# Fitting a nanobody to a DUF86 helical surface

A surface that mixes charged side chains with exposed hydrocarbon poses a chemical problem: a binder must cover it while compensating for the water it strips from polar groups. The site here, mostly helical, is such a surface on a DUF86 domain-containing protein from Pseudomonadota. The binder is a nanobody of 116 residues, numbered sequentially rather than by an antibody scheme. All structures and outcomes are computed, and none has been checked by experiment.

Target sequence: MRLDVYQEETAQIARYQSEVLADARKKLASGEALSRLEQNGVLHALQVLVEYAIGKAKHLLKAAGQEIPISAYDTFVSLAAIEQIQSEQLDDWNRAVGLRNRIVHDYMNIRMNVVLELVRDKQYYFIVEFLLRPITQTK

Starting nanobody: EVKLVESGGGLVQPGGSLRLSCAASGSISPFDYAGWYRQTPGKQRDLVADIFEAGYTEYGDSVKGRFTISRDNTKNTVYLQMNSLKPEDTAVYYCYGYKTISNKYWGQGTQVTVSS

Modelled complex:
């Protein structure tokens, strides 16, 4: 797939999932509890955002001629080393990868109140921003 | 040092319009994302609008369709065009900007009052 087509698809997914999370924030702000279905929608949106971010990071490393690390966290470390993300953001990326791993592998032990607080505080916005950022090496 | 300075607040009649501006003082690259919150005394902060560097926007339900957020990255300024103002829009409006997890910037706030 061409990088410009890939970036357009990636941006569409980022907008869609950010809107899902924005709908959740509006319910939380009104004092309403989220149903189990809505909580699963939140977890799914966060998982998709992180998975697309890992995929984009790998595409960026490949386009820069870099080796792609096995772990998702090391992928972001390598990306910071070539200055395509800020090294100050690496703790945030580690937490995002950790959350995605818990959603996938430890679903029944997710502390939903903690997840909803990070959504309320828009702590996922840096992921959305990364996904929306243009890829400058497309044809 | 970077400061955010809001302007454009004031008193307006219901149905009127105001345009708020938020300018970053100092030499700083454009924010990754920025936006506006508002606060009525005794209430928690309410999201008004967010804008990303790439132009994607999100709005609070109570203002969607009436308010428009925009930004001018060459002036490092964020704008909020407020149309069809209602008395419930009366609040202190705070602008914010973000460049990394540790670099969230807030303005001092500007009062908007909608009253006849």
């Amino acid at each position: 797939m061409r990088l410009d087509v890939y970036q357009e698809e990636t941006a569409q997914i980022a907008r869609y999932q950010s809107e899902v999370l924005a709908d959740a924030r509006k319910k939380l702000a009104s004092g309403e509890a989220l149903s189990r279905l809505e909580q699963n929608g939140v977890l799914h949106a966060l998982q998709v955002l992180v998975e697309y971010a890992i995929g984009k990071a790998k595409h960026l490393l490949k386009a820069a001629g870099q080796e792609i690390p096995i772990s998702a966290y090391d992928t972001f470390v390598s990306l910071a080393a070539i200055e395509q993300i800020q090294s100050e953001q690496l703790d945030d990326w580690n937490r995002a990868v950790g959350l995605r791993n818990r959603i996938v592998h430890d679903y029944m032990n997710i502390r939903m109140n903690v997840v909803l607080e990070l959504v309320r505080d828009k702590q996922y916005y840096f992921i959305v921003e990364f996904l929306l950022r243009p890829i400058t090496q497309t044809k | 040092e970077v400061k955010l300075v809001e302007s454009g607040g004031g008193l307006v009649q219901p149905g009127g319009s105001l345009r708020l501006s938020c300018a970053a003082s100092g030499s700083i690259s454009p924010f990754d994302y920025a936006g506006w919150y508002r606060q009525t005394p005794g209430k928690q902060r309410d999201l008004v609008a967010d804008i990303f560097e790439a132009g994607y926007t999100e709005y609070g339900d109570s203002v969607k369709g009436r308010f428009t957020i925009s930004r001018d990255n060459t002036k490092n300024t964020v704008y909020l065009q407020m149309n069809s103002l209602k008395p419930e829009d009366t609040a202190v409006y705070y602008c914010y900007g973000y460049k990394t997890i540790s670099n969230k910037y807030w303005g001092q706030g500007t009062q908007v009052t909608v009253s006849s």

At the start, the binder's CDR2 lies across the target's Tyr125, Val128, Glu129 and Leu132, while the binder's Tyr37 and Asp50 hold the target's Lys122. Each design is compared with the running best, from which it is made.

## The CDR2 strand and the flanking loops

Let's talk about isoleucine in place of the binder's Glu58. It is predicted to help binding. The glutamate hydrogen-bonds to the target's Ser18 and Tyr125 and forms a salt bridge with Arg25, whereas isoleucine keeps only the packing against Tyr125. Those polar bonds may not repay the cost of partly burying a carboxylate. This design becomes the running best.

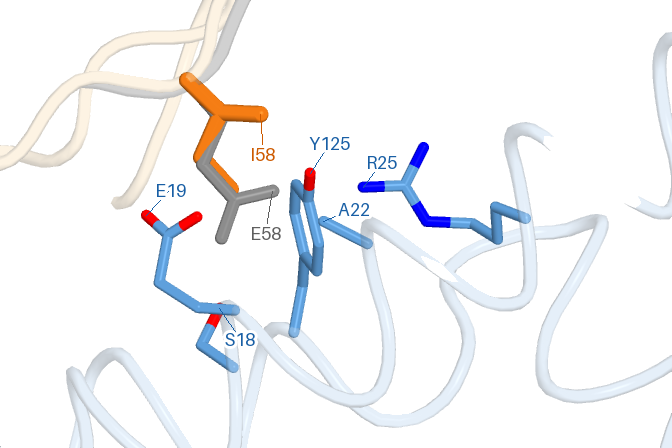
Isoleucine (orange) in place of Glu58 (gray), with target residues including Ser18, Arg25 and Tyr125 in blue. Throughout, dashed lines are the polar contacts of just the one model drawn; some don't hold up in repeat predictions, and the text doesn't count them.

After putting alanine in place of the binder's Glu53 and valine in place of Ile101, the predicted affinity is higher. Alanine makes no steady contact but removes a negative charge near the target's Glu129. Valine stays against the target's Asp92 and lets go of Phe126, and the binder's Ile58 slips off Tyr125. Relief of repulsion is a plausible cause, though neither mutation is tested alone. Both are carried forward.

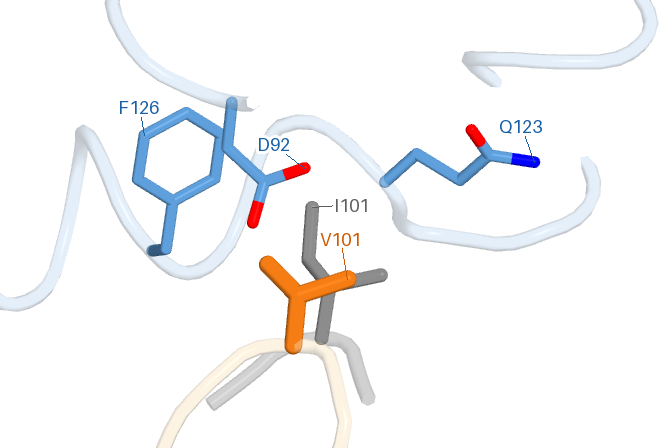
Valine in place of Ile101, beside the target's Asp92, Gln123 and Phe126.

There is reason to expect that serine in place of Pro30, in the binder's CDR1, makes binding weaker. Neither residue touches the target steadily, and the binder's Tyr96 even gains a hydrogen bond to the target's Lys122. The contacts do not explain the loss. Proline stays.

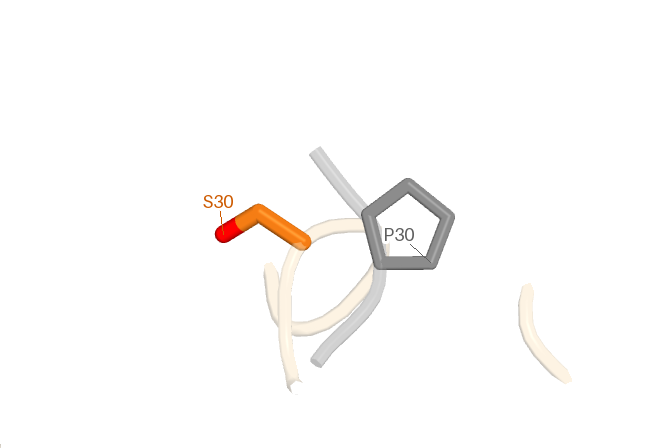
Serine in place of Pro30, with no target residue close enough to draw.

Consider asparagine in place of the binder's Tyr56 in CDR2. It hurts predicted binding. Tyrosine rests against the target's Arg15, Ser18 and Leu132 and hydrogen-bonds to Glu19, while asparagine retains only Arg15 and Leu132. The shorter side chain probably cannot span this patch, and new hydrogen bonds from the binder's CDR1 do not compensate. Tyrosine is retained.

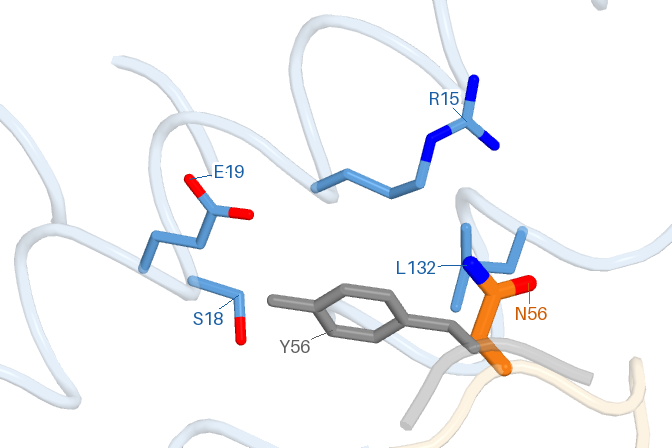
Asparagine in place of Tyr56, near the target's Arg15, Ser18, Glu19 and Leu132.

## The patch around the target's Tyr125

With valine in place of the binder's Tyr33 in CDR1, the computed affinity is higher. Both side chains lie against the target's Tyr125, but the binder's Tyr56 now adds a hydrogen bond to the target's Ser18 and packing against Glu19 and Val128. The smaller residue may let CDR2 settle more closely. This is the new running best.

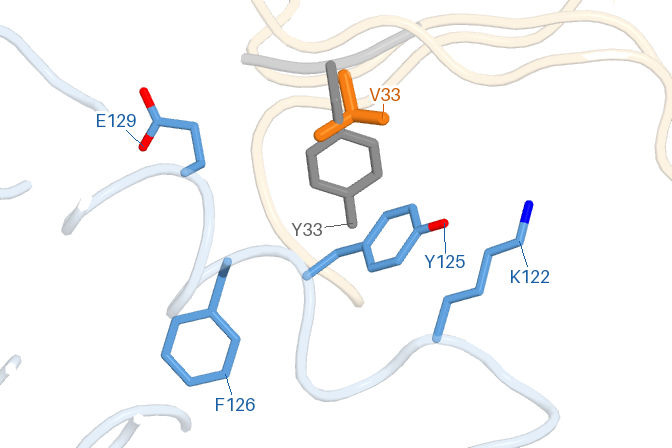
Valine in place of Tyr33, with the target's Lys122, Tyr125, Phe126 and Glu129.

Valine in place of the binder's Phe52 in CDR2 can be expected to weaken binding. The phenyl ring covers the target's Tyr125, Val128, Glu129 and Leu132, and valine reaches only Tyr125 and Val128. The binder's Ala53 takes over from Ala54 against Leu132, but valine appears too small for this surface. The mutation is dropped.

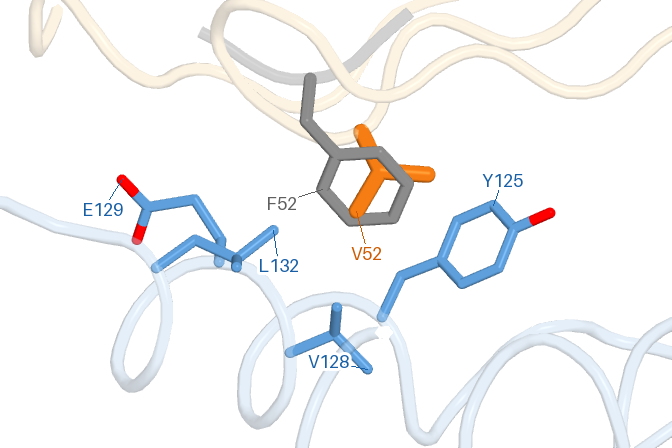
Valine in place of Phe52, facing the target's Tyr125, Val128, Glu129 and Leu132.

Now take tyrosine in place of the binder's Phe52. It is predicted to hurt binding badly. The ring keeps the target's Tyr125, Val128 and Glu129 but loses Leu132. The binder's Asp50 also leaves Tyr125, and Tyr56 loses its hydrogen bond to Ser18, although other contacts form. The added hydroxyl seems to fit poorly and displace its neighbours. Phenylalanine stays.

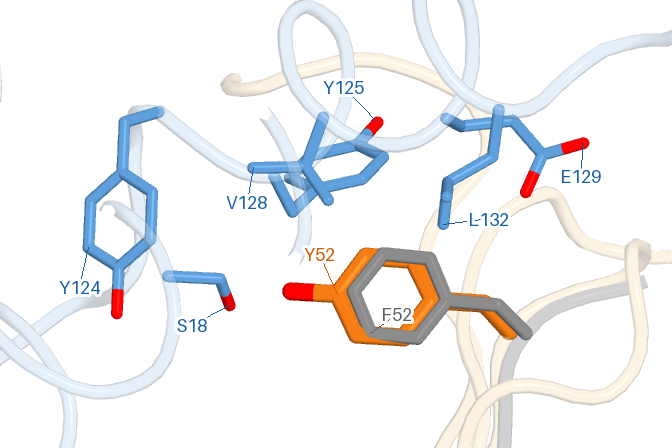
Tyrosine in place of Phe52, among target residues including Ser18, Tyr125, Val128, Glu129 and Leu132.

## The rim at CDR2 and CDR3

After introducing glutamate in place of the binder's Thr57, the modelled affinity is lower. Threonine only grazes the target's Glu19, and glutamate finds no steady partner. The neighbouring Tyr56 loses its packing against Glu19, perhaps because the two acids repel. The running best is unchanged.

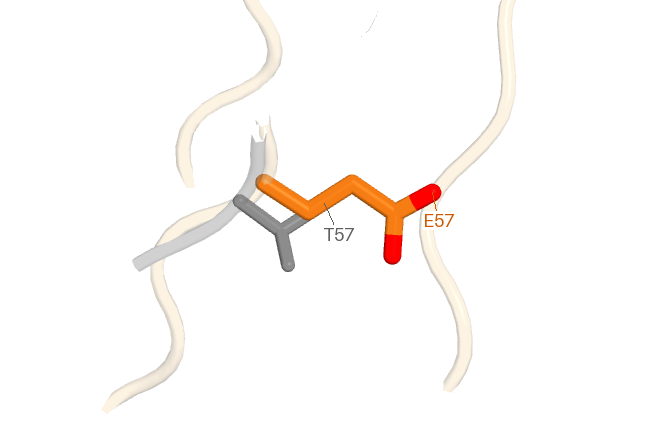
Glutamate in place of Thr57, with no target residue within drawing range.

There is reason to expect that glutamate in place of Lys99 together with aspartate in place of Thr100, both in the binder's CDR3, makes binding far weaker. The original pair lightly brushes the target's Gln86, Gln89 and Asp92. The mutant cannot be placed on the target reliably, so its contacts are unknown. Added negative charge near the target's Glu88 and Asp92 is a likely cause, but the blame cannot be divided. Neither mutation is kept.

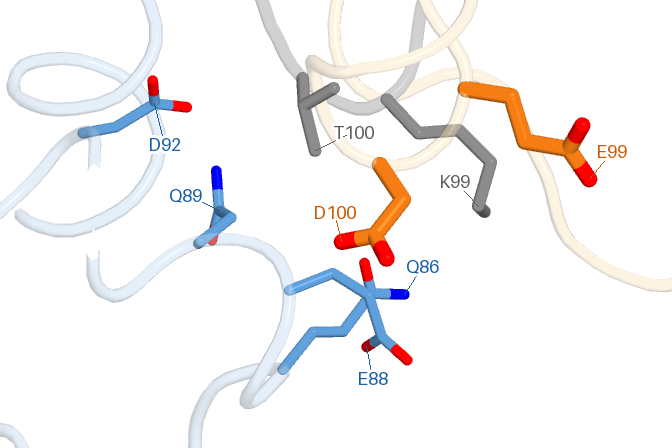
Glutamate in place of Lys99 and aspartate in place of Thr100, overlaid on the earlier design's pose beside the target's Gln86, Glu88, Gln89 and Asp92.

## Either side of the target's Tyr125

Let's look at histidine in place of the binder's Ile58. It hurts binding in the prediction. Histidine preserves isoleucine's packing against the target's Tyr125 and adds hydrogen bonds to Ser18, Glu19 and Tyr125. As with glutamate, the bonds may be worth less than the water the side chain gives up. Isoleucine stays.

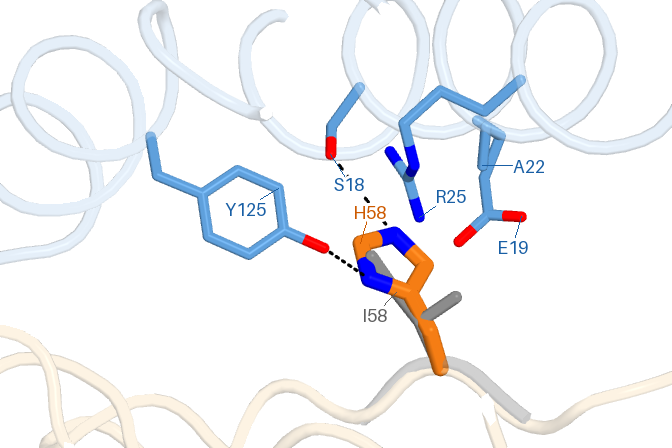
Histidine in place of Ile58, near the target's Ser18, Glu19, Arg25 and Tyr125.

With tyrosine in place of the binder's Asp32 in CDR1, the predicted affinity is higher. Aspartate presses a like charge against the target's Glu129, whereas the neutral ring lies across Tyr125, Phe126 and Glu129. Less repulsion and broader packing probably both contribute. Elsewhere, the binder's Lys104 gains a salt bridge to the target's Asp121, while Phe52 loses Leu132 and Tyr56 loses Ser18. This design becomes the running best.

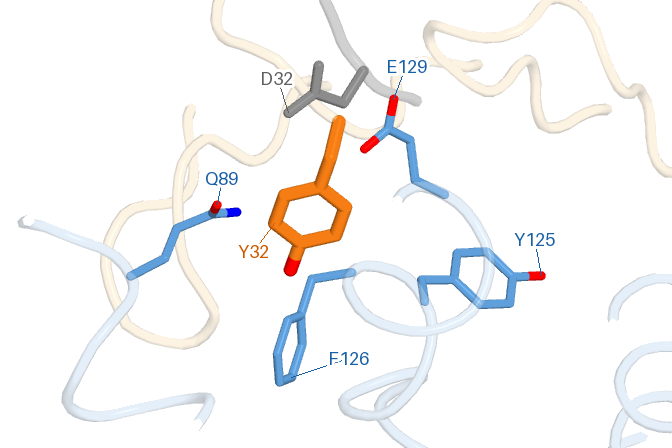
Tyrosine in place of Asp32, with the target's Gln89, Tyr125, Phe126 and Glu129.

Asparagine in place of the binder's Ile58 is expected to make binding weaker. It hardly reaches the target's Tyr125, which isoleucine packs against, and the binder's Asp50 loses its hold on that tyrosine too. Again, a polar residue seems a poor substitute for hydrocarbon here, and it is not kept.

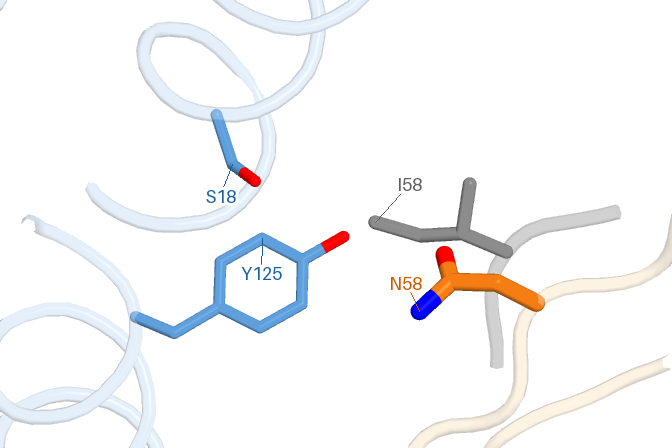
Asparagine in place of Ile58, beside the target's Ser18 and Tyr125.

## CDR1 and the CDR2 face

Consider serine in place of the binder's Pro30 again, now in the current running best. It leaves predicted binding about the same. Proline has no steady contact, and serine merely skims the target's Gln86. The earlier penalty evidently depends on the surrounding sequence or is not robust. Proline remains.

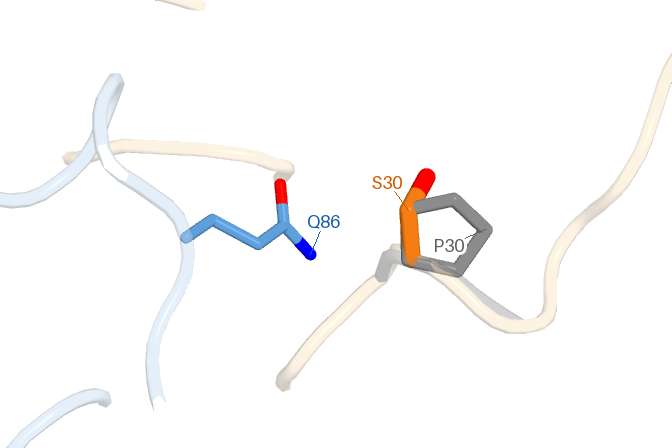
Serine in place of Pro30, near the target's Gln86.

After putting leucine in place of the binder's Ile28, the computed affinity is about the same. Neither isomer makes steady contact with the target, so the interface probably has little reason to distinguish them. The running best stands.

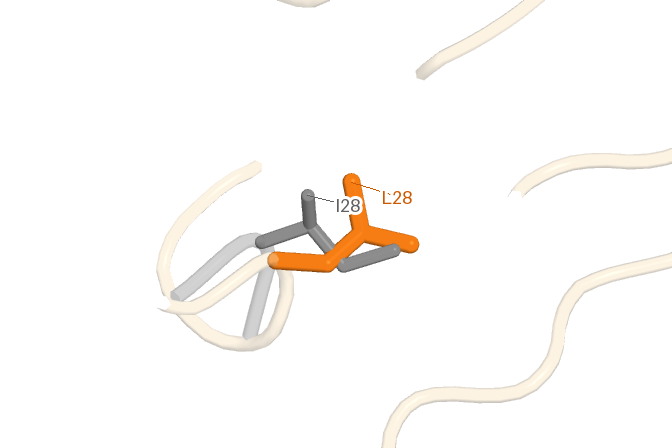
Leucine in place of Ile28, with no target residue near enough to show.

There is reason to expect that valine in place of the binder's Ala34, combined with glutamate in place of Ile58, makes binding weaker. Position 34 has no steady target contact either way. Glutamate recovers its bonds to the target's Ser18, Tyr125 and Arg25 but lacks isoleucine's packing against Tyr125. This agrees with the other results at position 58, though valine may share the blame. Both mutations are discarded.

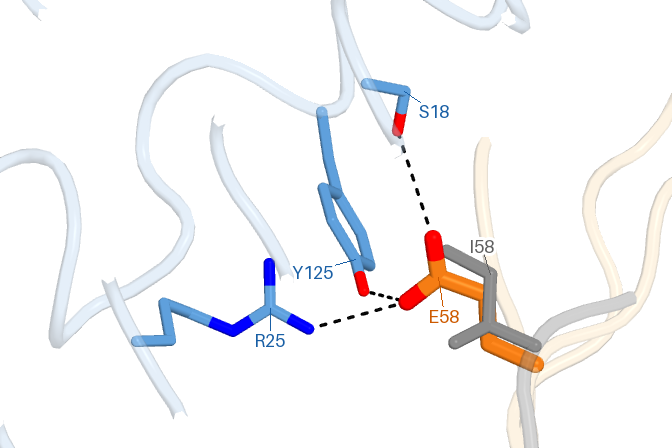
Glutamate in place of Ile58, with the target's Ser18, Arg25 and Tyr125.

Let's talk about asparagine in place of the binder's Phe52. It is predicted to hurt binding severely. Phenylalanine lies firmly against the target's Tyr125, Val128 and Glu129, while asparagine makes only glancing contact with Val128, Glu129 and Leu132. Being both small and polar, it probably leaves this largely nonpolar patch poorly covered. Phenylalanine stays.

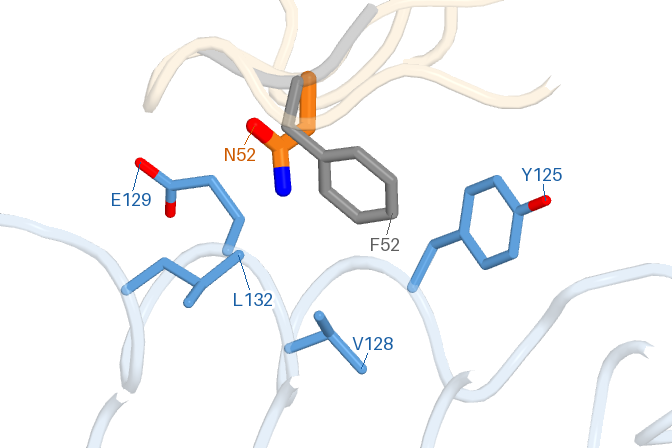
Asparagine in place of Phe52, facing the target's Tyr125, Val128, Glu129 and Leu132.

## The whole interface

The best design overall carries tyrosine in place of Asp32, valine in place of Tyr33, alanine in place of Glu53, isoleucine in place of Glu58 and valine in place of Ile101. Its modelled interface is confident, and its predicted binding is far better than that of the starting nanobody.

Final nanobody: EVKLVESGGGLVQPGGSLRLSCAASGSISPFYVAGWYRQTPGKQRDLVADIFAAGYTIYGDSVKGRFTISRDNTKNTVYLQMNSLKPEDTAVYYCYGYKTVSNKYWGQGTQVTVSS

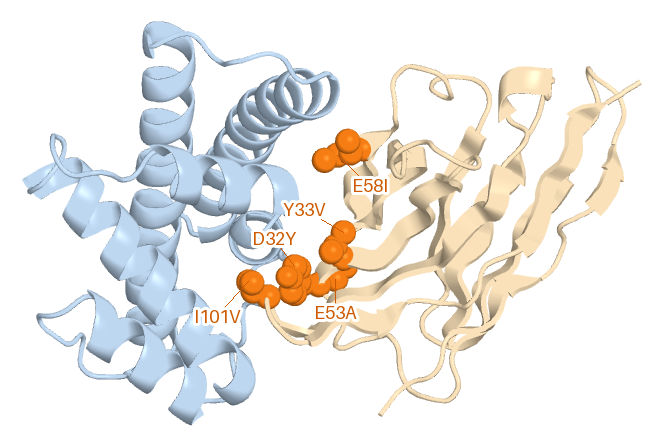
The final complex, with the target in pale blue, the binder in pale orange and the mutated side chains as orange spheres.

The predictions favor surrounding the target's Tyr125 with largely nonpolar binder side chains: an aromatic ring at 32, a compact valine at 33, phenylalanine at 52 and isoleucine at 58. They also favor tyrosine over asparagine at 56, against the target's Arg15 and Leu132. The binder's Tyr37 and Asp50 anchor the target's Lys122, and Asp61 and Lys104 pair with the target's Lys26 and Asp121, though none of these binder positions is varied. Ala53 and Val101 are supported only as a pair.

The predictions disfavor shrinking the binder's Phe52 or giving it a hydroxyl, and they disfavor polar residues at 58 even when these add hydrogen bonds. They also argue for keeping binder acids away from the target's: at 32 and probably 53 near Glu129, at 57 near Glu19, and at 99 and 100 together near Glu88 and Asp92.